A tryptophan near the end of a helix marked the site on this target, a GGDEF domain-containing protein from an Acidobacteriota bacterium. The site also took in the following loop and a second helix, and the binder was an antibody Fv. All structures and binding effects described here came from calculation rather than experiment.

Target sequence: MLHESSERSCAIALQGRFGHAYTEDAFRYLLALERNRSARSGRAFLLLLVDLKEHTGIGVRIDPAAAAKIFSRLWGCLRETDSIGWYREERVAAALLPHVADPPRPDLCRRIRQRAGAALVDALPSPASQLLYVRVYQLQPRVKS

Starting Fv: VH: QVQLVQSGGGLVKPGGSLRLSCAASGFTSSNYMISWIRQAPGKGLEWVSDILLSTGSTEYADFVKGRLTISRDNVKNSMYLHMNSLRVEDTAVYYCARKRPGFDVWGQGTLVTVSA VL: EIVMTQSPGTLSLSPGETATLSCRASQMIRAVSLAWYQQRRGQAPRLLIYGASSRHTDTPDRFRGSGSGTDFILTISRLEPEDFAVYYCQYHNFWIATFGQGTKLEIK

Co-folded model of the target and the binder:
């Protein structure tokens, strides 16, 4: 058994170089955990995504300076129970927003998208600011008849 | 340099209507969110609504219940709070403020008095 | 869900003294989501502190914010006559924005 600190190695693997942001592997693990909680409870949760697209459909790399600003701005709007990290490393930033009201407000995704957009206003210099897109998904357990 | 200048307001009877105006100057972008915040006499601050200037997307506090609506005119860099079916408890000073993420620019406030 | 409770409701002090204003959240919050505002009589509020401890542009250095978790403090050293006003704390996140009820700082 290697003496490298497994607990420290685990913590490093869970959080990357942008403060509180999880690496892609760690964030996707948390997302999988939340899908399981949602399936057991029947309650929805939200996934917020931020990326840069040059024109319709084509995403671009989020360089370290842009990533730091994006994560910092979103972090200021998160609850204690929310998580932030990479959905796709250096391409898609994400936040995991569990514990939405039951039933969810009809306009919840739009409200969160607007607030995230406002949090990111002027976070990036031109022209990168014009490429920034925010999407919010409400995820629910599958319901079979 | 960055300013929000308000106008409108006044005295109205219950059930009446008013339109408040908020004009922005010195803003370099339309990507800001503007909020309406009110303060009843002798009371604290209460959030009413938001609008994202770039898209016109709006959001309202639950107590509004469709009686207050917000709109924008990007050409004039202005936004409006349309107030309908006013009640005595709507009596307050109404502020517009830029959200980022705290409220870093405030209008001077506009008094709305709803009295029988 | 989150309620911001300020204390004291009124604080009576003299110029030159130090004021300590408290803001308590009903549950743990992230400090980056907390702001403080000053409202002088007859004026609009103005932002003093954001992120619990960062001074906004033109905020004098005698204003200091601190705290974490559920308990946040605004300290105003060497009170000037213009500092006698009402102070509000505010919490925000993607779901809510809520103000405390205010602390009135009045001249003794």
């Amino acid at each position: 058994m290697l003496h490298e600190s497994s607990e420290r190695s685990c913590a490093i693997a869970l959080q990357g170089r942008f403060g509180h942001a999880y690496t892609e592997d760690a964030f996707r693990y948390l997302l999988a955990l939340e899908r399981n909680r949602s399936a057991r409870s029947g309650r929805a949760f939200l996934l917020l995504l931020v990326d840069l697209k040059e024109h319709t459909g084509i995403g671009v790399r989020i360089d370290p300076a842009a990533a730091a600003k994006i994560f910092s701005r979103l972090w200021g709007c998160l609850r204690e129970t929310d998580s932030i990290g990479w959905y796709r490393e250096e391409r898609v930033a994400a936040a995991l927003l569990p514990h939405v009201a039951d039933p969810p407000r009809p306009d919840l995704c739009r409200r969160i998208r607007q607030r995230a957009g406002a949090a990111l206003v002027d976070a990036l210099p031109s022209p990168a600011s014009q490429l920034l897109y925010v999407r919010v998904y409400q995820l629910q357990p599958r319901v079979k008849s | 340099q960055v300013q929000l200048v308000q106008s409108g307001g006044g005295l109205v009877k219950p059930g009446g209507s008013l339109r408040l105006s908020c004009a922005a100057s010195g803003f370099t972008s339309s990507n800001y969110m503007i909020s309406w915040i009110r303060q009843a006499p002798g009371k604290g601050l209460e959030w009413v609504s938001d609008i994202l200037l770039s898209t016109g997307s709006t959001e309202y506090a639950d107590f509004v219940k469709g009686r207050l609506t917000i709109s924008r005119d990007n050409v004039k860099n202005s936004m409006y709070l349309h107030m309908n079916s006013l009640r005595v408890e709507d009596t307050a000073v109404y502020y517009c403020a830029r959200k980022r993420p705290g409220f870093d620019v405030w209008g001077q406030g506009t008094l709305v008095t709803v009295s029988a | 869900e989150i309620v911001m409770t300020q204390s004291p409701g009124t604080l009576s002090l003299s110029p030159g003294e130090t004021a300590t204003l408290s803001c308590r959240a009903s549950q743990m919050i992230r400090a980056v989501s907390l702001a403080w505002y000053q409202q002088r009589r007859g004026q609009a509020p103005r932002l003093l502190i954001y992120g619990a401890s960062s001074r906004h542009t033109d905020t004098p250095d005698r204003f200091r914010g601190s705290g974490s978790g559920t308990d946040f403090i605004l300290t105003i050293s060497r009170l000037e006559p213009e500092d006698f006003a009402v102070y509000y704390c505010q919490y925000h996140n993607f779901w809510i924005a809520t103000f405390g009820q205010g602390t009135k700082l009045e001249i003794k």

Numbering runs sequentially along each chain. Antibody residues are marked VH or VL, and unmarked residues belong to the target. Each candidate was compared with the parent sequence, the best design up to that point.

## Candidate 1: VH position 33

VH M33->Q was predicted to be neutral and was not kept. In CDR-H1, methionine and glutamine alike only grazed R115 and A118. Although VH L52 gained contact with R115, so marginal a position apparently tolerated either polarity.

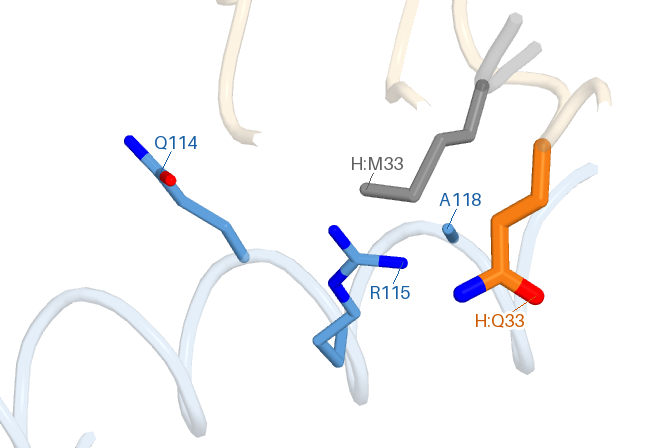
VH M33->Q near Q114, R115 and A118, with the old side chain gray, the new one orange and target residues blue. Here and below, any dashes link polar atoms that lie close in one sampled model; the text counts only contacts that most of the models share.

## Candidate 2: VH position 32

VH Y32->F left predicted binding about the same, so the parent sequence stood. Tyrosine had rested against V121 and hydrogen-bonded to D122, whereas phenylalanine, lacking the hydroxyl, merely brushed A118. Either those contacts were worth little, or new packing between VL M28 and F18 compensated.

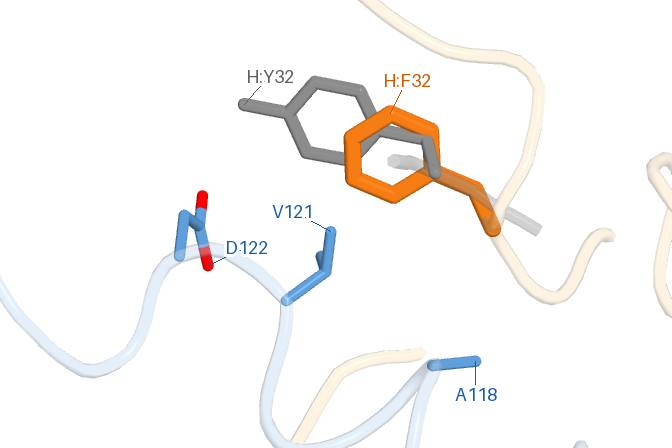
VH Y32->F beside A118, V121 and D122.

## Candidate 3: VL position 95

VL W95->Q was predicted to be strongly deleterious and was rejected. This CDR-L3 tryptophan had packed against R79, L97 and I112; with glutamine, the complex could not be modelled reliably. A smaller, polar amide probably could not replace the broad indole ring against these largely nonpolar surfaces.

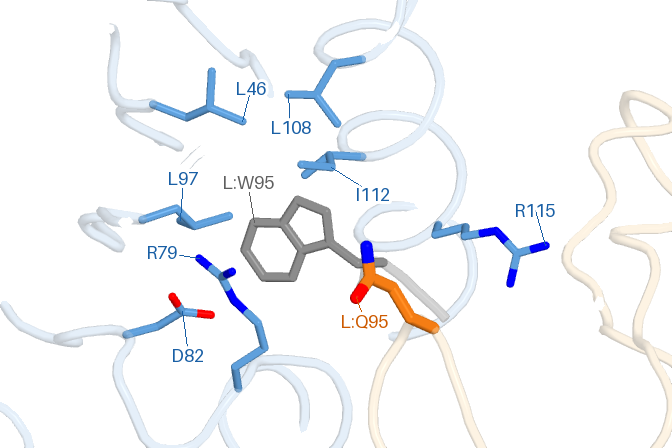
VL W95->Q among target residues including R79, L97 and I112.

## Candidate 4: VL position 92

With VL H92->Q, the modelled interaction got much stronger, and this became the parent sequence. Histidine had hydrogen-bonded to the backbone of G76, which glutamine scarcely reached. However, VL F94 gained packing with A119 and VL W95 with L78, while VL R30 added a backbone hydrogen bond to E80. Replacing a rigid ring with a flexible side chain may have let CDR-L3 settle more closely.

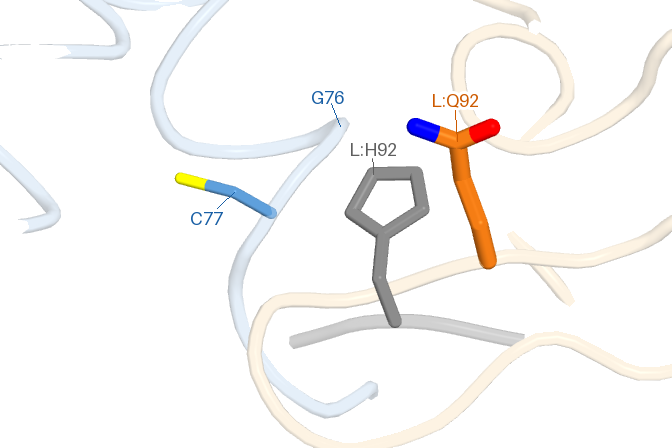
VL H92->Q next to G76 and C77.

## Candidate 5: VH position 55

VH T55->L made no appreciable difference to predicted binding and was set aside. In CDR-H2, threonine had both packed against Q114 and hydrogen-bonded to it; leucine retained only the packing. The bond seemed dispensable, although one between VH Y32 and D122 reappeared and may have offset it.

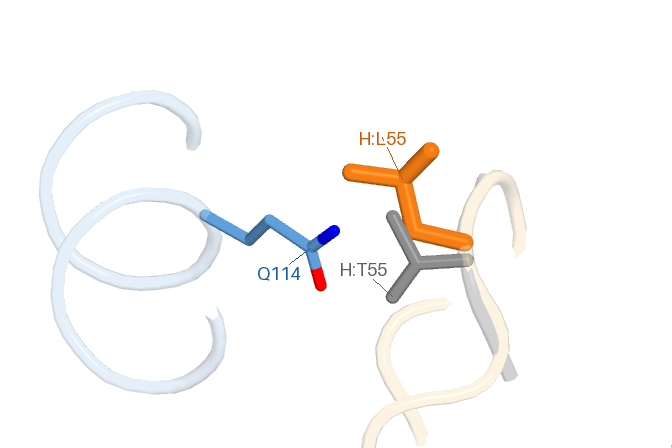
VH T55->L alongside Q114.

## Candidate 6: VL position 94

VL F94->R was predicted to weaken binding severely and was discarded. Phenylalanine had lain against C77, L78, R115, A116 and A119, bridging both helices, with its backbone hydrogen-bonded to C77 and R115. Arginine yielded no dependable bound structure, plausibly because it put a positive charge into a mostly nonpolar recess beside R115.

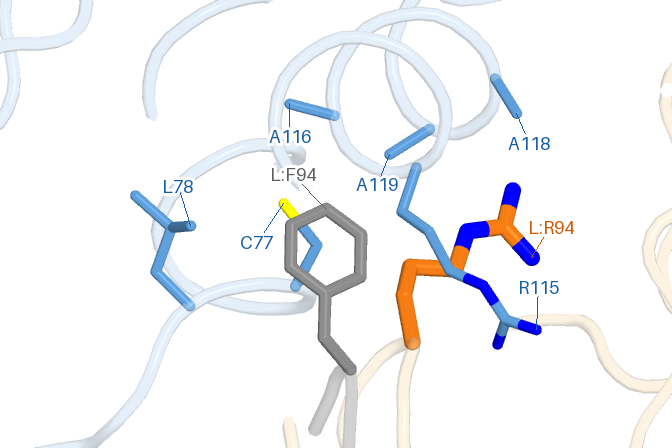
VL F94->R among residues including C77, L78, R115 and A116.

## Candidate 7: VL position 94

The VL F94->L candidate was predicted to bind more tightly and became the parent sequence. Leucine preserved the backbone hydrogen bonds and the packing with C77, R115 and A116, while giving up L78 and A119. Elsewhere, changes included a new bond from VL R30 to the W75 backbone and loss of the VH T55 bond to Q114. The recess appeared to need hydrophobicity rather than aromaticity, and the smaller side chain may have fitted more comfortably.

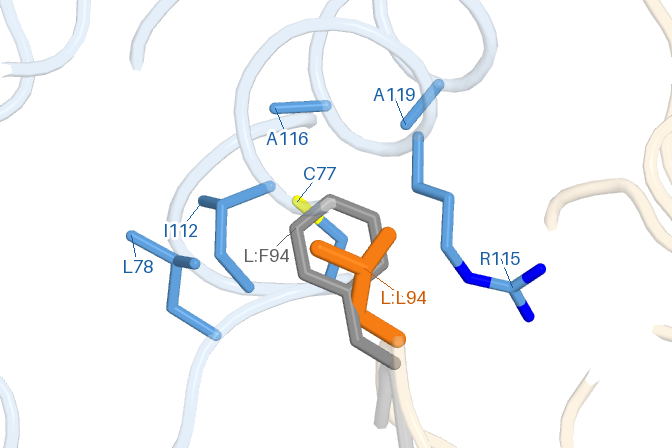
VL F94->L with C77, L78, R115, A116 and A119 around it.

## Candidate 8: VL position 29

The modelled interaction got far weaker with VL I29->Y, which was dropped. Both side chains packed against E80, but VL R30 lost its hydrogen bonds to the W75 and L78 backbones, and VL Y91 lost its bond to E80. The bulkier ring probably disturbed CDR-L1 and displaced these neighbors.

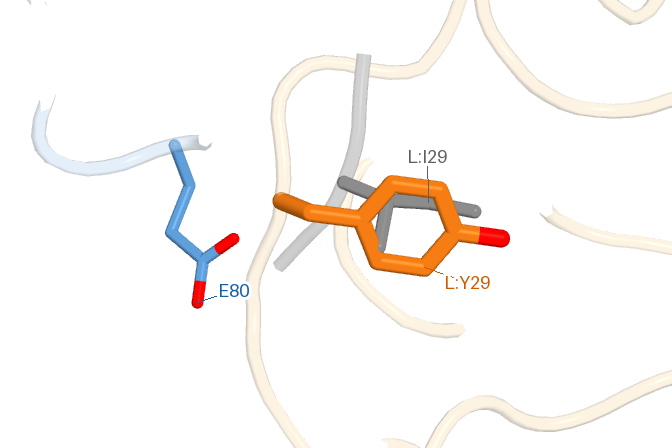
VL I29->Y beside E80.

## Candidate 9: VL position 92

VL Q92->Y was predicted to bind much more weakly, so glutamine stayed. Tyrosine, like glutamine, made only glancing contact with G76, but packing disappeared between VL I29 and E80, VH S57 and R115, and VH P101 and R73. Together with the histidine result, this suggested that a ring here hindered the seating of the Fv.

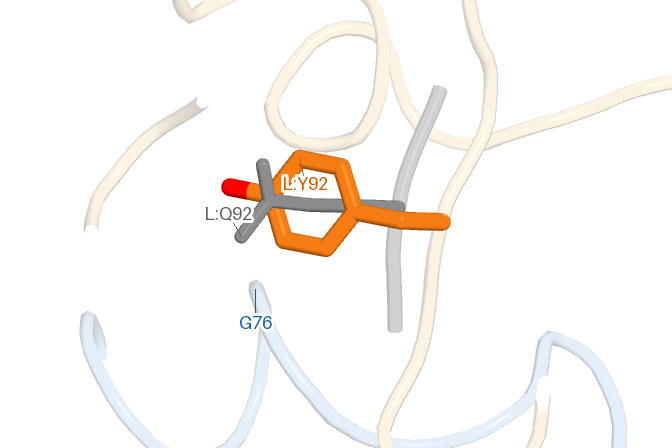
VL Q92->Y near G76.

## Candidate 10: VL position 91

VL Y91->K was predicted to be neutral, leaving the parent sequence in place. Tyrosine had packed against E80 and hydrogen-bonded to it, and lysine formed a salt bridge instead. Either seemed able to satisfy the carboxylate, even though VL R30 lost its bonds to the W75 and L78 backbones.

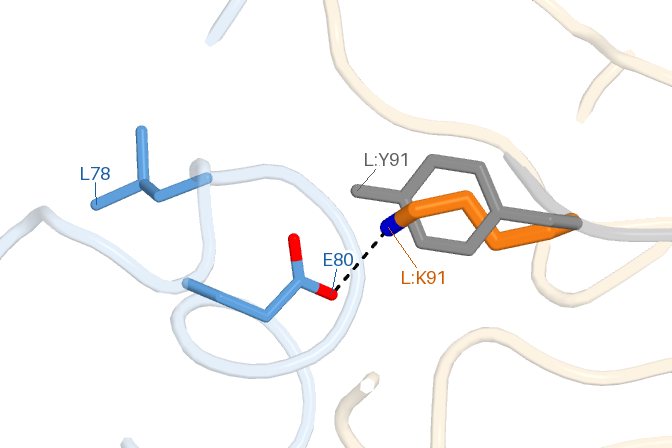
VL Y91->K near L78 and E80.

## Candidate 11: VL position 91

VL Y91->I was predicted to weaken binding and was not adopted. Isoleucine, shorter and without a hydrogen-bond donor in its side chain, made no lasting target contact. VL V32 also lost G76, and VL R30 its bond to W75. Since lysine had been tolerated, the likely cause was the loss of a polar partner for E80.

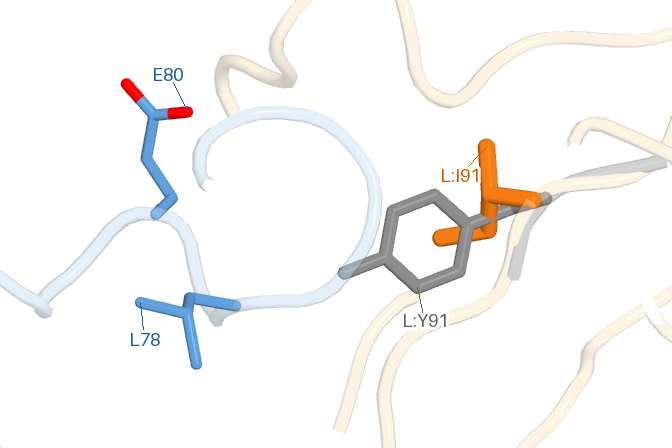
VL Y91->I near L78 and E80.

## Candidate 12: VL position 93

VL N93->Y was predicted to be highly deleterious and was abandoned. Asparagine had only skimmed the stretch from G76 to R79, whereas tyrosine packed against C77, L78 and R79 and hydrogen-bonded to R79. Yet VH S57 lost its packing with R115, and VL I29 with E80. The added bulk may have bought local contact at the expense of the overall fit.

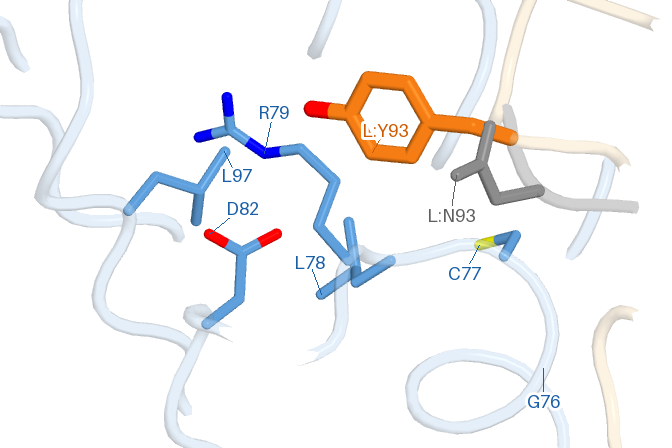
VL N93->Y facing residues including G76, C77, L78 and R79.

## Candidate 13: VL position 32

VL V32->E was predicted to strengthen binding and was carried into the parent sequence. Valine in CDR-L1 had packed against W75 and G76; the longer glutamate kept W75 and reached S72, while VL R30 lost its bond to the W75 backbone. A negative charge might suit this arginine-rich target, but the glutamate formed no salt bridge, and the contacts did not clearly explain the gain.

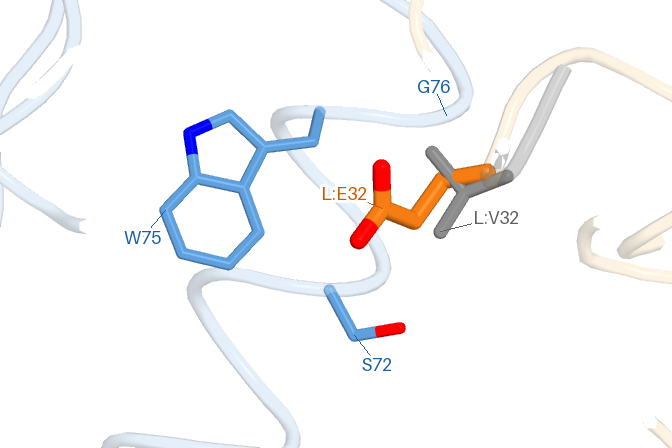
VL V32->E beside S72, W75 and G76.

## Candidate 14: VH position 31

Predicted binding was essentially unchanged by VH N31->L, and asparagine was retained. Both residues rested against V121, though VH L52 lost contact with R115. Extra hydrophobicity at this CDR-H1 position apparently offered no net advantage.

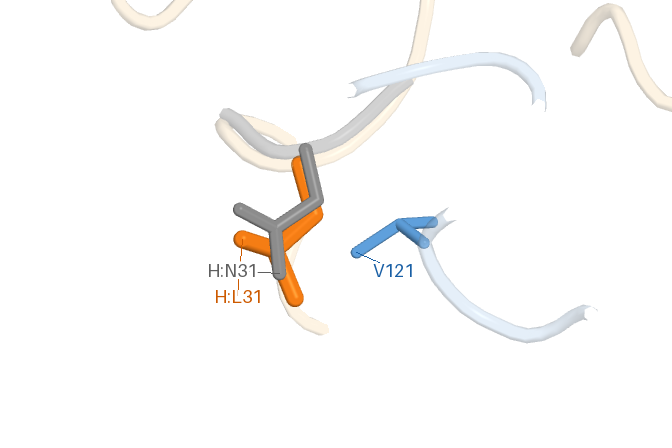
VH N31->L next to V121.

## The resulting design

The best design combined VL H92->Q + VL F94->L + VL V32->E. Its interface was modelled with confidence, and it was predicted to bind far more tightly than the starting Fv.

Final Fv: VH: QVQLVQSGGGLVKPGGSLRLSCAASGFTSSNYMISWIRQAPGKGLEWVSDILLSTGSTEYADFVKGRLTISRDNVKNSMYLHMNSLRVEDTAVYYCARKRPGFDVWGQGTLVTVSA VL: EIVMTQSPGTLSLSPGETATLSCRASQMIRAESLAWYQQRRGQAPRLLIYGASSRHTDTPDRFRGSGSGTDFILTISRLEPEDFAVYYCQYQNLWIATFGQGTKLEIK

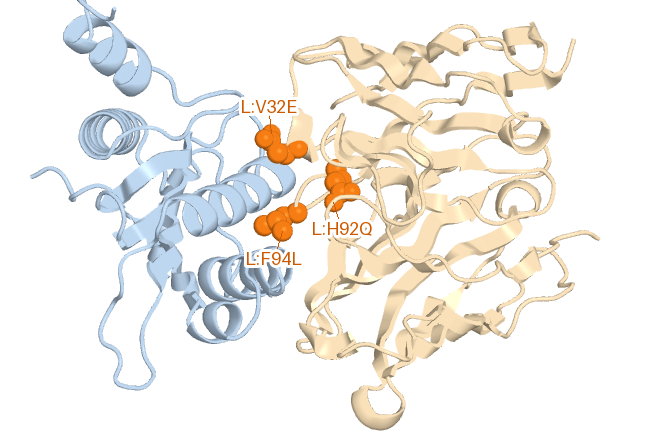
The whole final complex, with the target pale blue, the binder pale orange and side chains that differ from the start as orange spheres.

## What the target favored

The predictions favored a hydrophobic core in CDR-L3: tryptophan at VL 95 against L78, R79 and I112, and leucine at VL 94 between C77, R115 and A116. Around it, they preferred glutamine at VL 92, a long hydrogen-bond donor for E80 at VL 91, and glutamate at VL 32 beside S72 and W75.

VL R30 held the backbone of the target loop, while VH D50, VH E59 and VH R100 formed salt bridges with R115, R111 and D122, respectively, although none of these antibody residues was varied. VH positions 31, 32, 33 and 55 tolerated the mutations tried without benefiting.

The models argued against glutamine at VL 95, positive charge at VL 94, a nonpolar residue such as isoleucine at VL 91, and bulky tyrosines at VL 29, 92 or 93, even where the new ring added contacts of its own.